# Mutations in an antibody Fv modelled against a Tolumonas PqqD family protein

A tyrosine on a β-strand of the target, a PqqD family protein from Tolumonas, lies where the antibody's heavy-chain loops converge. All structures here are predictions, and every effect on binding is judged from the modelled interface rather than measured.

Target: MFLVRNPDVPSTEMKGEHVVMDLVSGKYFSLQGTAGVIWQLLSSPHTEAELVTKLAQQYQLDEANCYHDTHPFLEQLLAKGLIVQRD

Starting Fv: VH: EVQLVESGAEVKKPGSSVKVSCMASGGRSSIAITSWVRQAPGQGLEWMGGIFPAFDIINYAQKFQGRVTITADASTSTVYMELSSLRSEDTAVYYCARLGPEKEGPLYESNTIVWGQGTTVTVSS VL: QSALTQPASLSGSPGQSITISCSGSSSDIGGGNYVSWYQQHPGKAPKLIIYDVSKRPSGVSDRLSGSKSGTTASLTISGLQAEDEADYYCSSLGRGLVWVFGGGTKLTVL

Computed backbone of the complex, before any changes:
């Protein structure tokens, strides 16, 4: 199961931070640090396992701990409609 | 928490212009949505326009189109509102209001609106 | 005139509950717009009391609750107290950063 940014959600990068707009509600989201790295990776489709492996390598973390931090965040992005699942 | 400090009260003559500033302390004003809302004496809240610098979006209420200009200066965390061709009915308190992200977890969502203290503008001859 | 309709005034006695209505269009209230409520005491800036239809900011009493049905949002204040006497505004934020307000409701606590 691949995850990717929702193509209908505009975003921009400003000074190391990703800003993502919800066009319907007029609200926005800000993603910094590790959240920003995940957002940048999801400009192309990734499985959760691929994301966790890349993040664990980049931050020199144990993969199980990295999964435990990353999984709840991906669920938030899905629930907010900021990312989508693809086959 | 973010605090917004507006410039001081102004007394203006009809036909002149006023420029009100709104400086944010704390938070990240470069990505926040800032709106200007005025309130004439005894009246309700009236949206004038807003700015979202991250996407270069500026939008004005139709009533004020052509008379209002909203700008942002990221280096000073300040947003400005200039209203031209002032009339006596422009006498009001002018508020800036910021829709900014709350600092929670890795995803900061713009949930809260913070208001400046208001700037009284009096237009009289 | 306001895009959102509120009663101009309401009153209640201490301890009672009151509900302030806010009616709008499907594009203002009936959709996914950011709906919020503000309390304003005389001489003060407005204060956010309800956001996203029904959520309370930190520090706002649980006596205040928000809801939405169809194109009408509602603010309910239970256990009325003297400090609840204020003006109340609903608002809707949506596409293009367009931010609309109700005309306000003056709440009197007798």
């Amino acid at each position: 199961m691949f995850l990717v940014r929702n193509p209908d959600v505009p975003s921009t990068e400003m000074k190391g931070e990703h800003v993502v707009m919800d066009l319907v509600s007029g609200k926005y989201f800000s993603l910094q640090g590790t959240a920003g790295v995940i957002w940048q990776l999801l400009s192309s489709p990734h499985t959760e396992a691929e994301l966790v492996t890349k993040l664990a390598q980049q931050y020199q973390l144990d993969e199980a701990n990295c999964y435990h931090d990353t999984h709840p965040f991906l669920e938030q992005l899905l629930a907010k409609g900021l990312i989508v699942q693809r086959d | 928490e973010v605090q917004l400090v507006e410039s001081g009260a102004e007394v203006k003559k009809p036909g002149s212009s006023v420029k009100v500033s709104c400086m944010a302390s704390g938070g990240r004003s470069s990505i926040a949505i800032t709106s200007w809302v005025r309130q004439a004496p005894g009246q309700g809240l009236e949206w004038m326009g807003g700015i979202f610098p991250a996407f270069d979006i500026i939008n004005y209420a139709q009533k004020f189109q052509g008379r209002v200009t909203i700008t942002a200066d990221a280096s000073t965390s300040t947003v400005y509102m200039e209203l031209s061709s002032l009339r006596s009915e422009d006498t009001a308190v002018y508020y800036c209001a910021r829709l900014g992200p709350e600092k929670e977890g890795p995803l900061y969502e713009s949930n809260t609106i913070v208001w400046g203290q208001g700037t009284t503008v009096t237009v009289s001859s | 005139q306001s895009a959102l309709t509120q009663p101009a005034s309401l009153s209640g006695s201490p301890g009672q509950s009151i509900t302030i209505s806010c009616s709008g269009s499907s594009s203002d209230i009936g959709g996914g717009n950011y709906v919020s409520w503000y309390q304003q005491h005389p001489g003060k800036a407005p204060k956010l009391i309800i956001y996203d239809v029904s959520k309370r900011p930190s520090g706002v009493s649980d006596r205040l609750s928000g809801s939405k049905s169809g194109t009408t949002a509602s603010l309910t204040i239970s256990g009325l107290q003297a400090e609840d006497e204020a003006d109340y505004y609903c608002s809707s934020l949506g596409r293009g950063l367009v931010w609309v307000f109700g005309g306000g409701t003056k709440l009197t606590v007798l």

HC and LC mark heavy- and light-chain residues, numbered sequentially along each chain. The tyrosine is target Y28. HC CDR-H3 pairs with the backbone of its strand and reaches helical target F73, while CDR-H1 and CDR-H2 cover target M14, V19 and M21. Each mutant is compared with the working design, the best so far, which is initially the starting Fv.

## HC I31L + LC D52Y

This pair ranks worse and is dropped. In CDR-H1, leucine keeps target V19 but loses M14 and E17. In CDR-L2, tyrosine replaces a salt bridge to target K27 with a neutral hydrogen bond and side-chain contact, and HC N111 releases that lysine. Either reduced hydrophobic cover or the lost charge could be responsible.

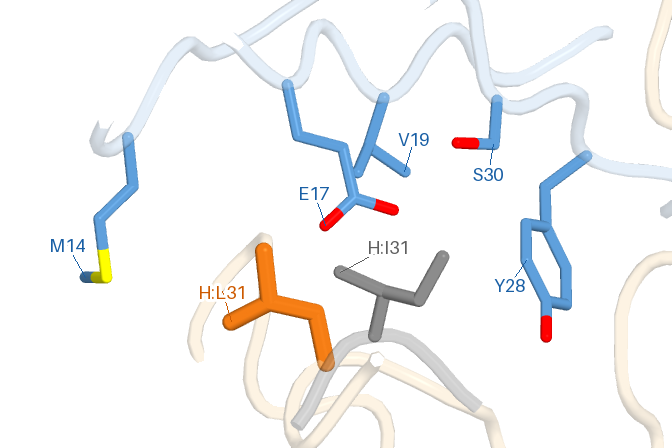
HC I31L near target M14, E17, V19, Y28 and S30, with the old side chain gray, the new one orange and target residues blue. These views use one predicted model apiece and draw its polar contacts as dashes; some don't hold up in repeat predictions, and the text doesn't count them.

## HC F52V

The predicted effect is strongly negative. The CDR-H2 phenylalanine spans target V19, M21 and Y28, whereas valine reaches only M21. Neighboring HC A54 and I57 also lose their contacts, suggesting that the large ring seats the whole loop.

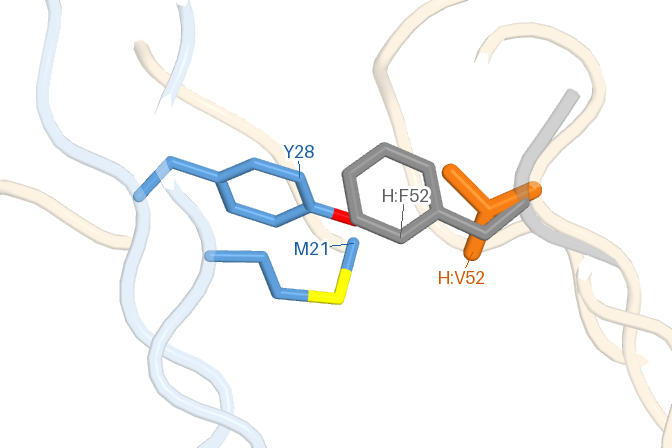
HC F52V with target M21 and Y28, the old binder overlaid on the new pose.

## HC P106Y

This mutant is predicted to bind more tightly and becomes the working design. Proline at this CDR-H3 position touches only target F73. Tyrosine adds P72 and a backbone hydrogen bond to Q76, and the broader cover of this helix probably explains the gain. Elsewhere, HC R28 gains a hydrogen bond to target Q32, while HC L107 loses target L31.

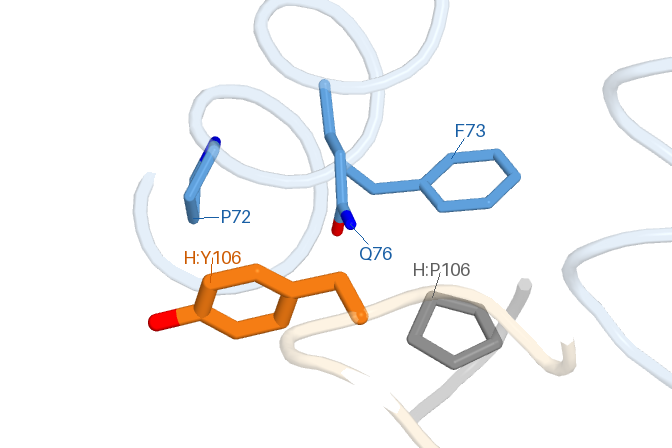
HC P106Y with target P72, F73 and Q76, the old binder overlaid on the new pose.

## LC G32D

The mutation is predicted to be tolerated, but brings no gain and is not kept. The CDR-L1 glycine only grazes target V24 and S25, and aspartate finds no stable partner, consistent with a position at the rim.

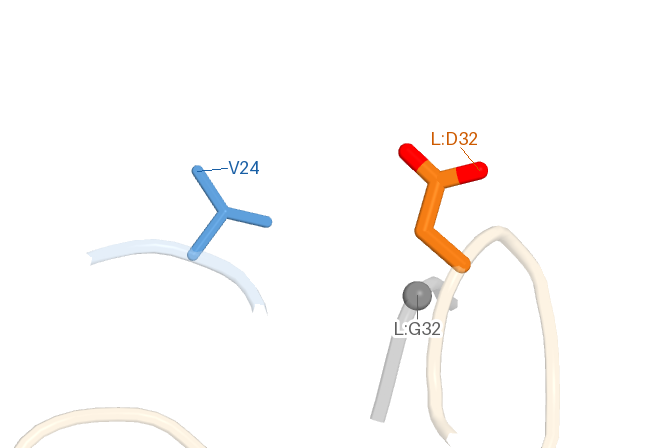
LC G32D beside target V24.

## HC S30A + HC S110I

Together these are expected to give a much weaker binder. In CDR-H1, alanine touches target M14, where serine had no steady contact. In CDR-H3, isoleucine retains backbone pairing with target Y28 and adds contact with F29 and S30, but cannot make the serine hydroxyl's bond to the Y28 backbone. HC L99 loses its bond to Y28 as well. A crowded strand pairing is plausible, although the mutations are not separated.

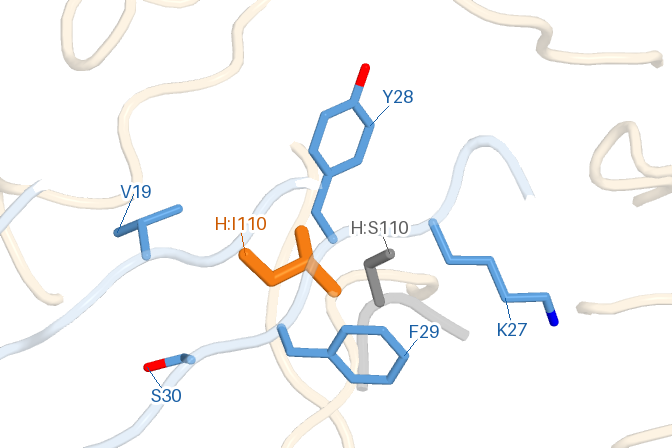
HC S110I among target V19, K27, Y28, F29 and S30.

## HC R28Q

The ranking is essentially unchanged, and the working design stays. Glutamine gives up the CDR-H1 arginine's hydrogen bond to target Q32 without replacing it, so that bond appears to contribute little.

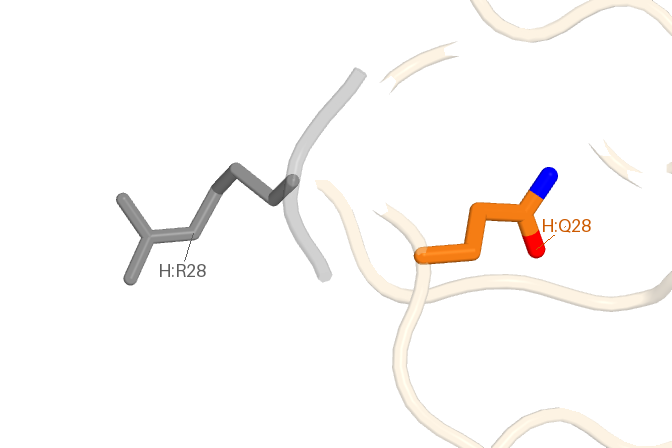
HC R28Q, with the old binder overlaid on the new pose and no target residue close enough to draw.

## LC Y34H

Histidine is predicted to be neutral here and is not adopted. Like the CDR-L1 tyrosine, it lies against target K27, and it also touches S25. Either ring seems adequate beside the lysine.

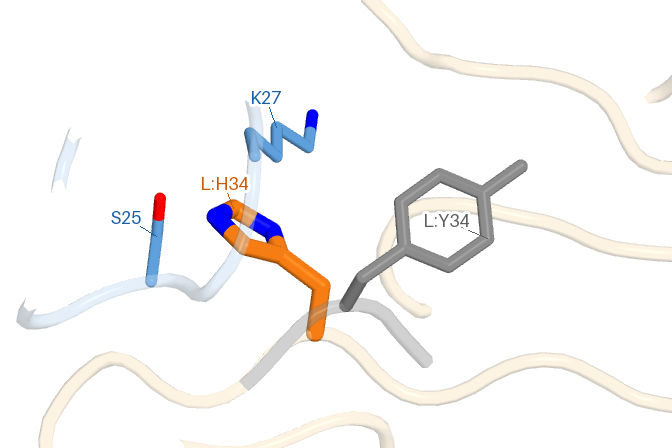
LC Y34H beside target S25 and K27.

## HC L107M

The predicted effect is positive, and the mutation is carried forward. Leucine at this CDR-H3 position contacts target F29, F73, Q76 and L77. Methionine keeps these and extends to L31, K80 and L82. Its longer, flexible side chain probably fits better into the largely hydrophobic groove between strand and helix. Neighboring HC Y108 also gains contact with target Q32.

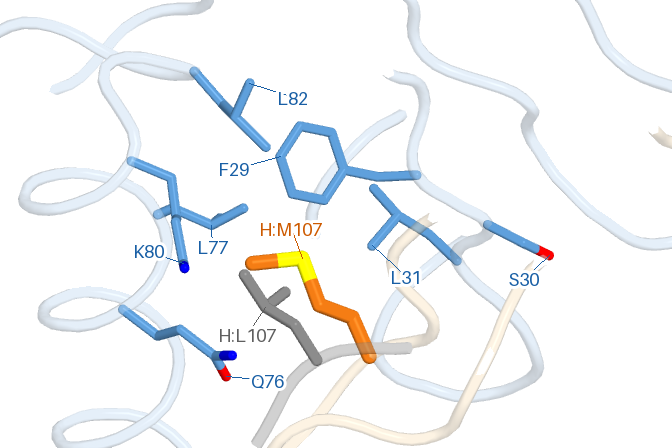
HC L107M among target F29, S30, L31, Q76, L77, K80 and L82.

## HC S110T

This mutant ranks far worse. Threonine preserves backbone pairing with target Y28 and touches K27, but its hydroxyl does not reproduce serine's bond to the Y28 backbone. HC N111 also loses its bond to target K27. The added methyl group may prevent the hydroxyl from orienting properly in a tight space.

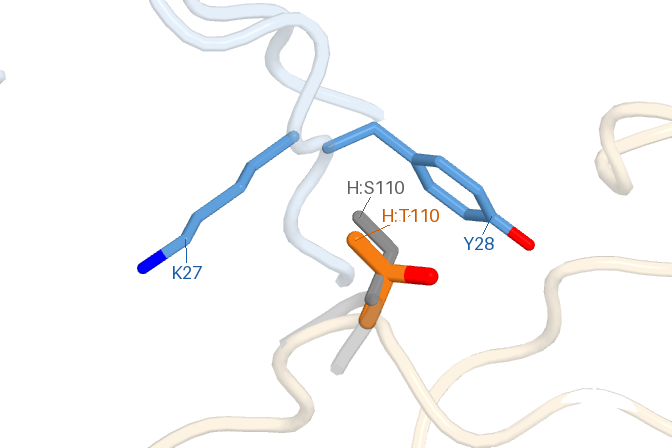
HC S110T beside target K27 and Y28.

## HC S110G

With glycine, the Fv is predicted to bind more weakly. Backbone pairing with target Y28 survives, but the side-chain bond and packing are gone, and HC E109 and LC L93 lose contact with target K27 and G26, respectively. The penalty is smaller than for threonine, suggesting that empty space costs less than extra bulk.

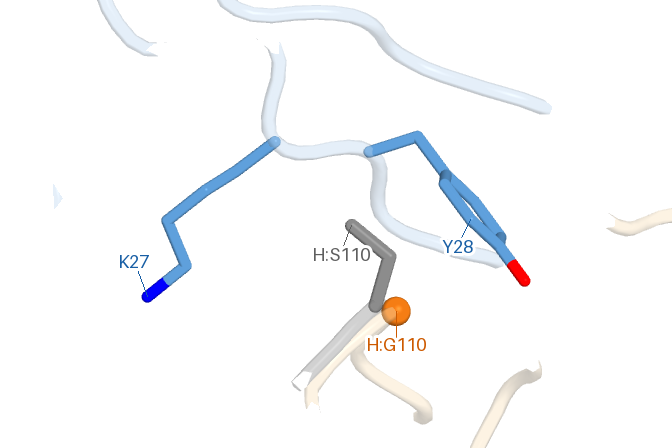
HC S110G beside target K27 and Y28.

## HC R28K + HC P101T

The combination is predicted to be advantageous and enters the working design. In CDR-H1, arginine by now only brushes target Q32, and lysine has no steady contact. In CDR-H3, threonine rests against target Y28 as proline did. HC S30 gains a hydrogen bond to target K15 and LC Y34 reaches target S25, while HC I31 leaves target Y28. These shifts do not clearly explain the gain, and neither mutation can be credited alone.

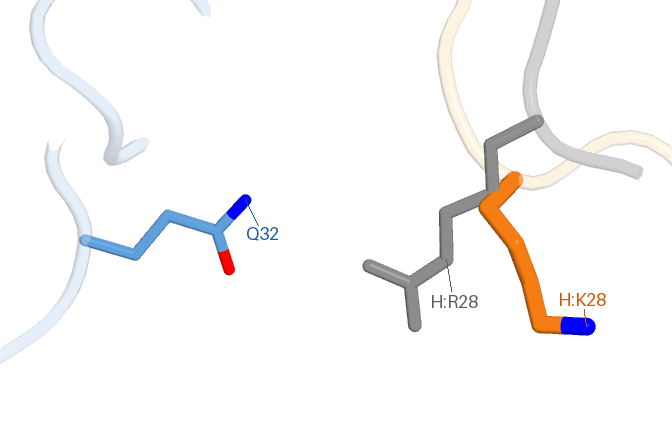
HC R28K near target Q32.

## HC S110E + LC R95K

A much weaker binder is expected from this pair. Glutamate maintains serine's hydrogen bonds to target Y28 and adds a backbone bond to K27. However, HC N111 loses its bond to target K27, and HC E109 and LC L93 lose packing contacts nearby. In CDR-L3, lysine settles against target V24, where arginine only skimmed L23 and V24. Glutamate's bulk may displace its neighbors, though a cost from the lysine cannot be excluded.

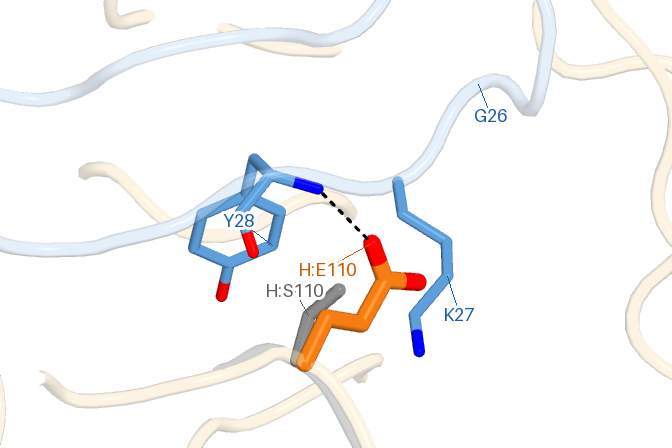
HC S110E beside target G26, K27 and Y28.

## HC Y106W

Tryptophan ranks about level with tyrosine, which is retained. It keeps target F73 but trades P72 and the Q76 hydrogen bond for T34, I38, D69 and T70. This surface seems to accept a large aromatic ring in more than one placement.

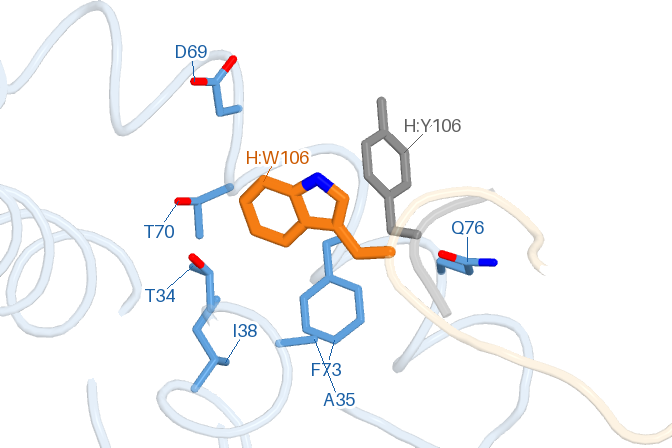
HC Y106W among target T34, A35, I38, D69, T70, F73 and Q76.

## HC S110P

Proline is predicted to be severely damaging. It still touches target Y28 but, having neither an amide hydrogen nor a hydroxyl, loses both the backbone pairing and the side-chain bond. Flanking HC Y108 and E109 lose packing against target S30 and K27, respectively, consistent with a disrupted strand pairing.

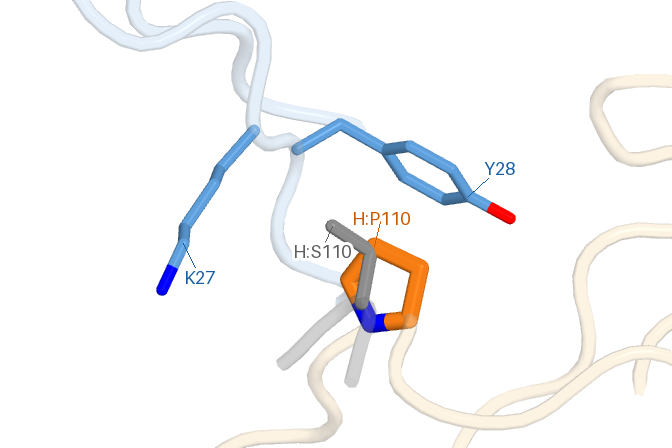
HC S110P beside target K27 and Y28.

## HC L99Q

No appreciable change is predicted, and leucine stays. This CDR-H3 residue bonds to target Y28 through its backbone, and glutamine does the same, which probably explains why the exchange matters little.

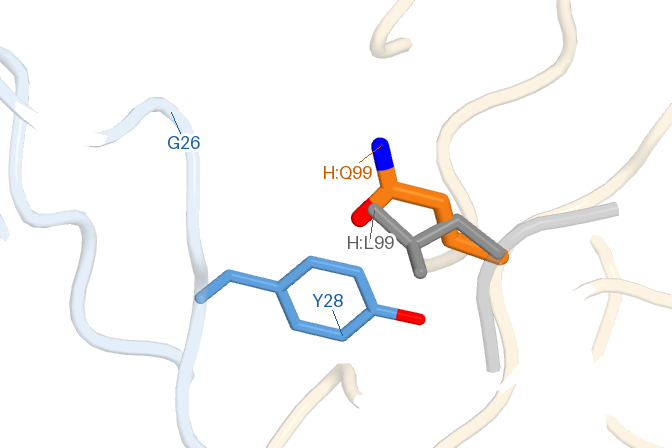
HC L99Q near target G26 and Y28.

## HC F52Y + HC F55M

This CDR-H2 pair is predicted to bind more weakly and is set aside. Tyrosine preserves the contacts of HC F52 with target V19, M21 and Y28. Methionine keeps target S11, T12 and M21 but lacks the phenylalanine's contacts with P10 and V19, and HC I57 slips off target M21. Loss of the flat ring at HC 55 is a likely cause, but the added hydroxyl at HC 52 may also contribute.

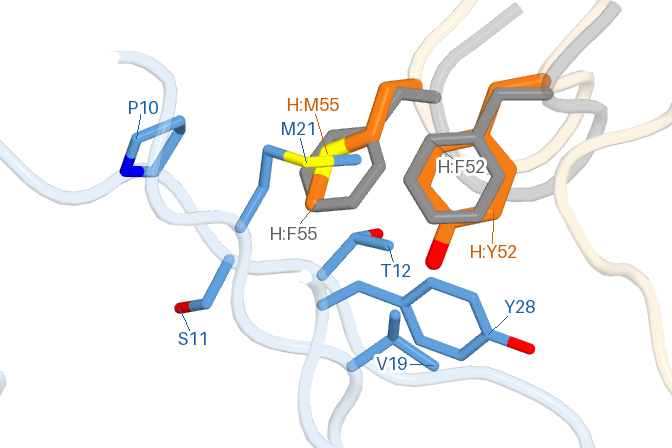
HC F52Y + HC F55M with target P10, S11, T12, V19, M21 and Y28.

## The resulting design

The best design carries HC R28K + HC P101T + HC P106Y + HC L107M. It ranks far better than the starting Fv, and its interface is predicted with confidence.

Sequence: VH: EVQLVESGAEVKKPGSSVKVSCMASGGKSSIAITSWVRQAPGQGLEWMGGIFPAFDIINYAQKFQGRVTITADASTSTVYMELSSLRSEDTAVYYCARLGTEKEGYMYESNTIVWGQGTTVTVSS VL: QSALTQPASLSGSPGQSITISCSGSSSDIGGGNYVSWYQQHPGKAPKLIIYDVSKRPSGVSDRLSGSKSGTTASLTISGLQAEDEADYYCSSLGRGLVWVFGGGTKLTVL

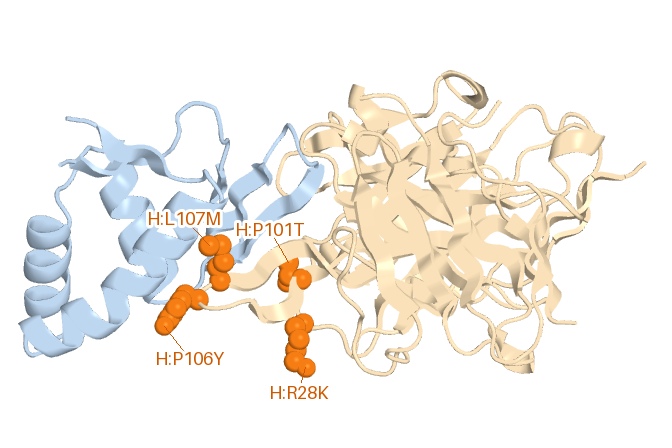
The final complex, with the target pale blue, the binder pale orange and side chains that differ from the start as orange spheres.

## What the predictions favor

The predictions favor a CDR-H3 that pairs with the target backbone at Y28 and S30, with serine at HC 110. Serine appears to combine small size with a well-placed hydroxyl, and every mutant that replaces it ranks lower.

Hydrophobic cover is favored on both sides of this strand. On one side, tyrosine or tryptophan at HC 106 lies against target F73, and methionine at HC 107 fills the groove lined by target F29, L31, L77 and L82. On the other, phenylalanines at HC 52 and 55 cover target V19 and M21, supported by HC I31. The best design also keeps acidic HC E109 and LC D52 against target K27, although neither is tested alone.

HC 28, HC 99, LC 32 and LC 34 accept the substitutions tried, and HC K28 and T101 are supported only as a pair. The changes to avoid are bulk, branching, proline or glycine at HC 110, a small side chain at HC 52 and, less certainly, loss of the HC 55 ring or of the charge at LC 52.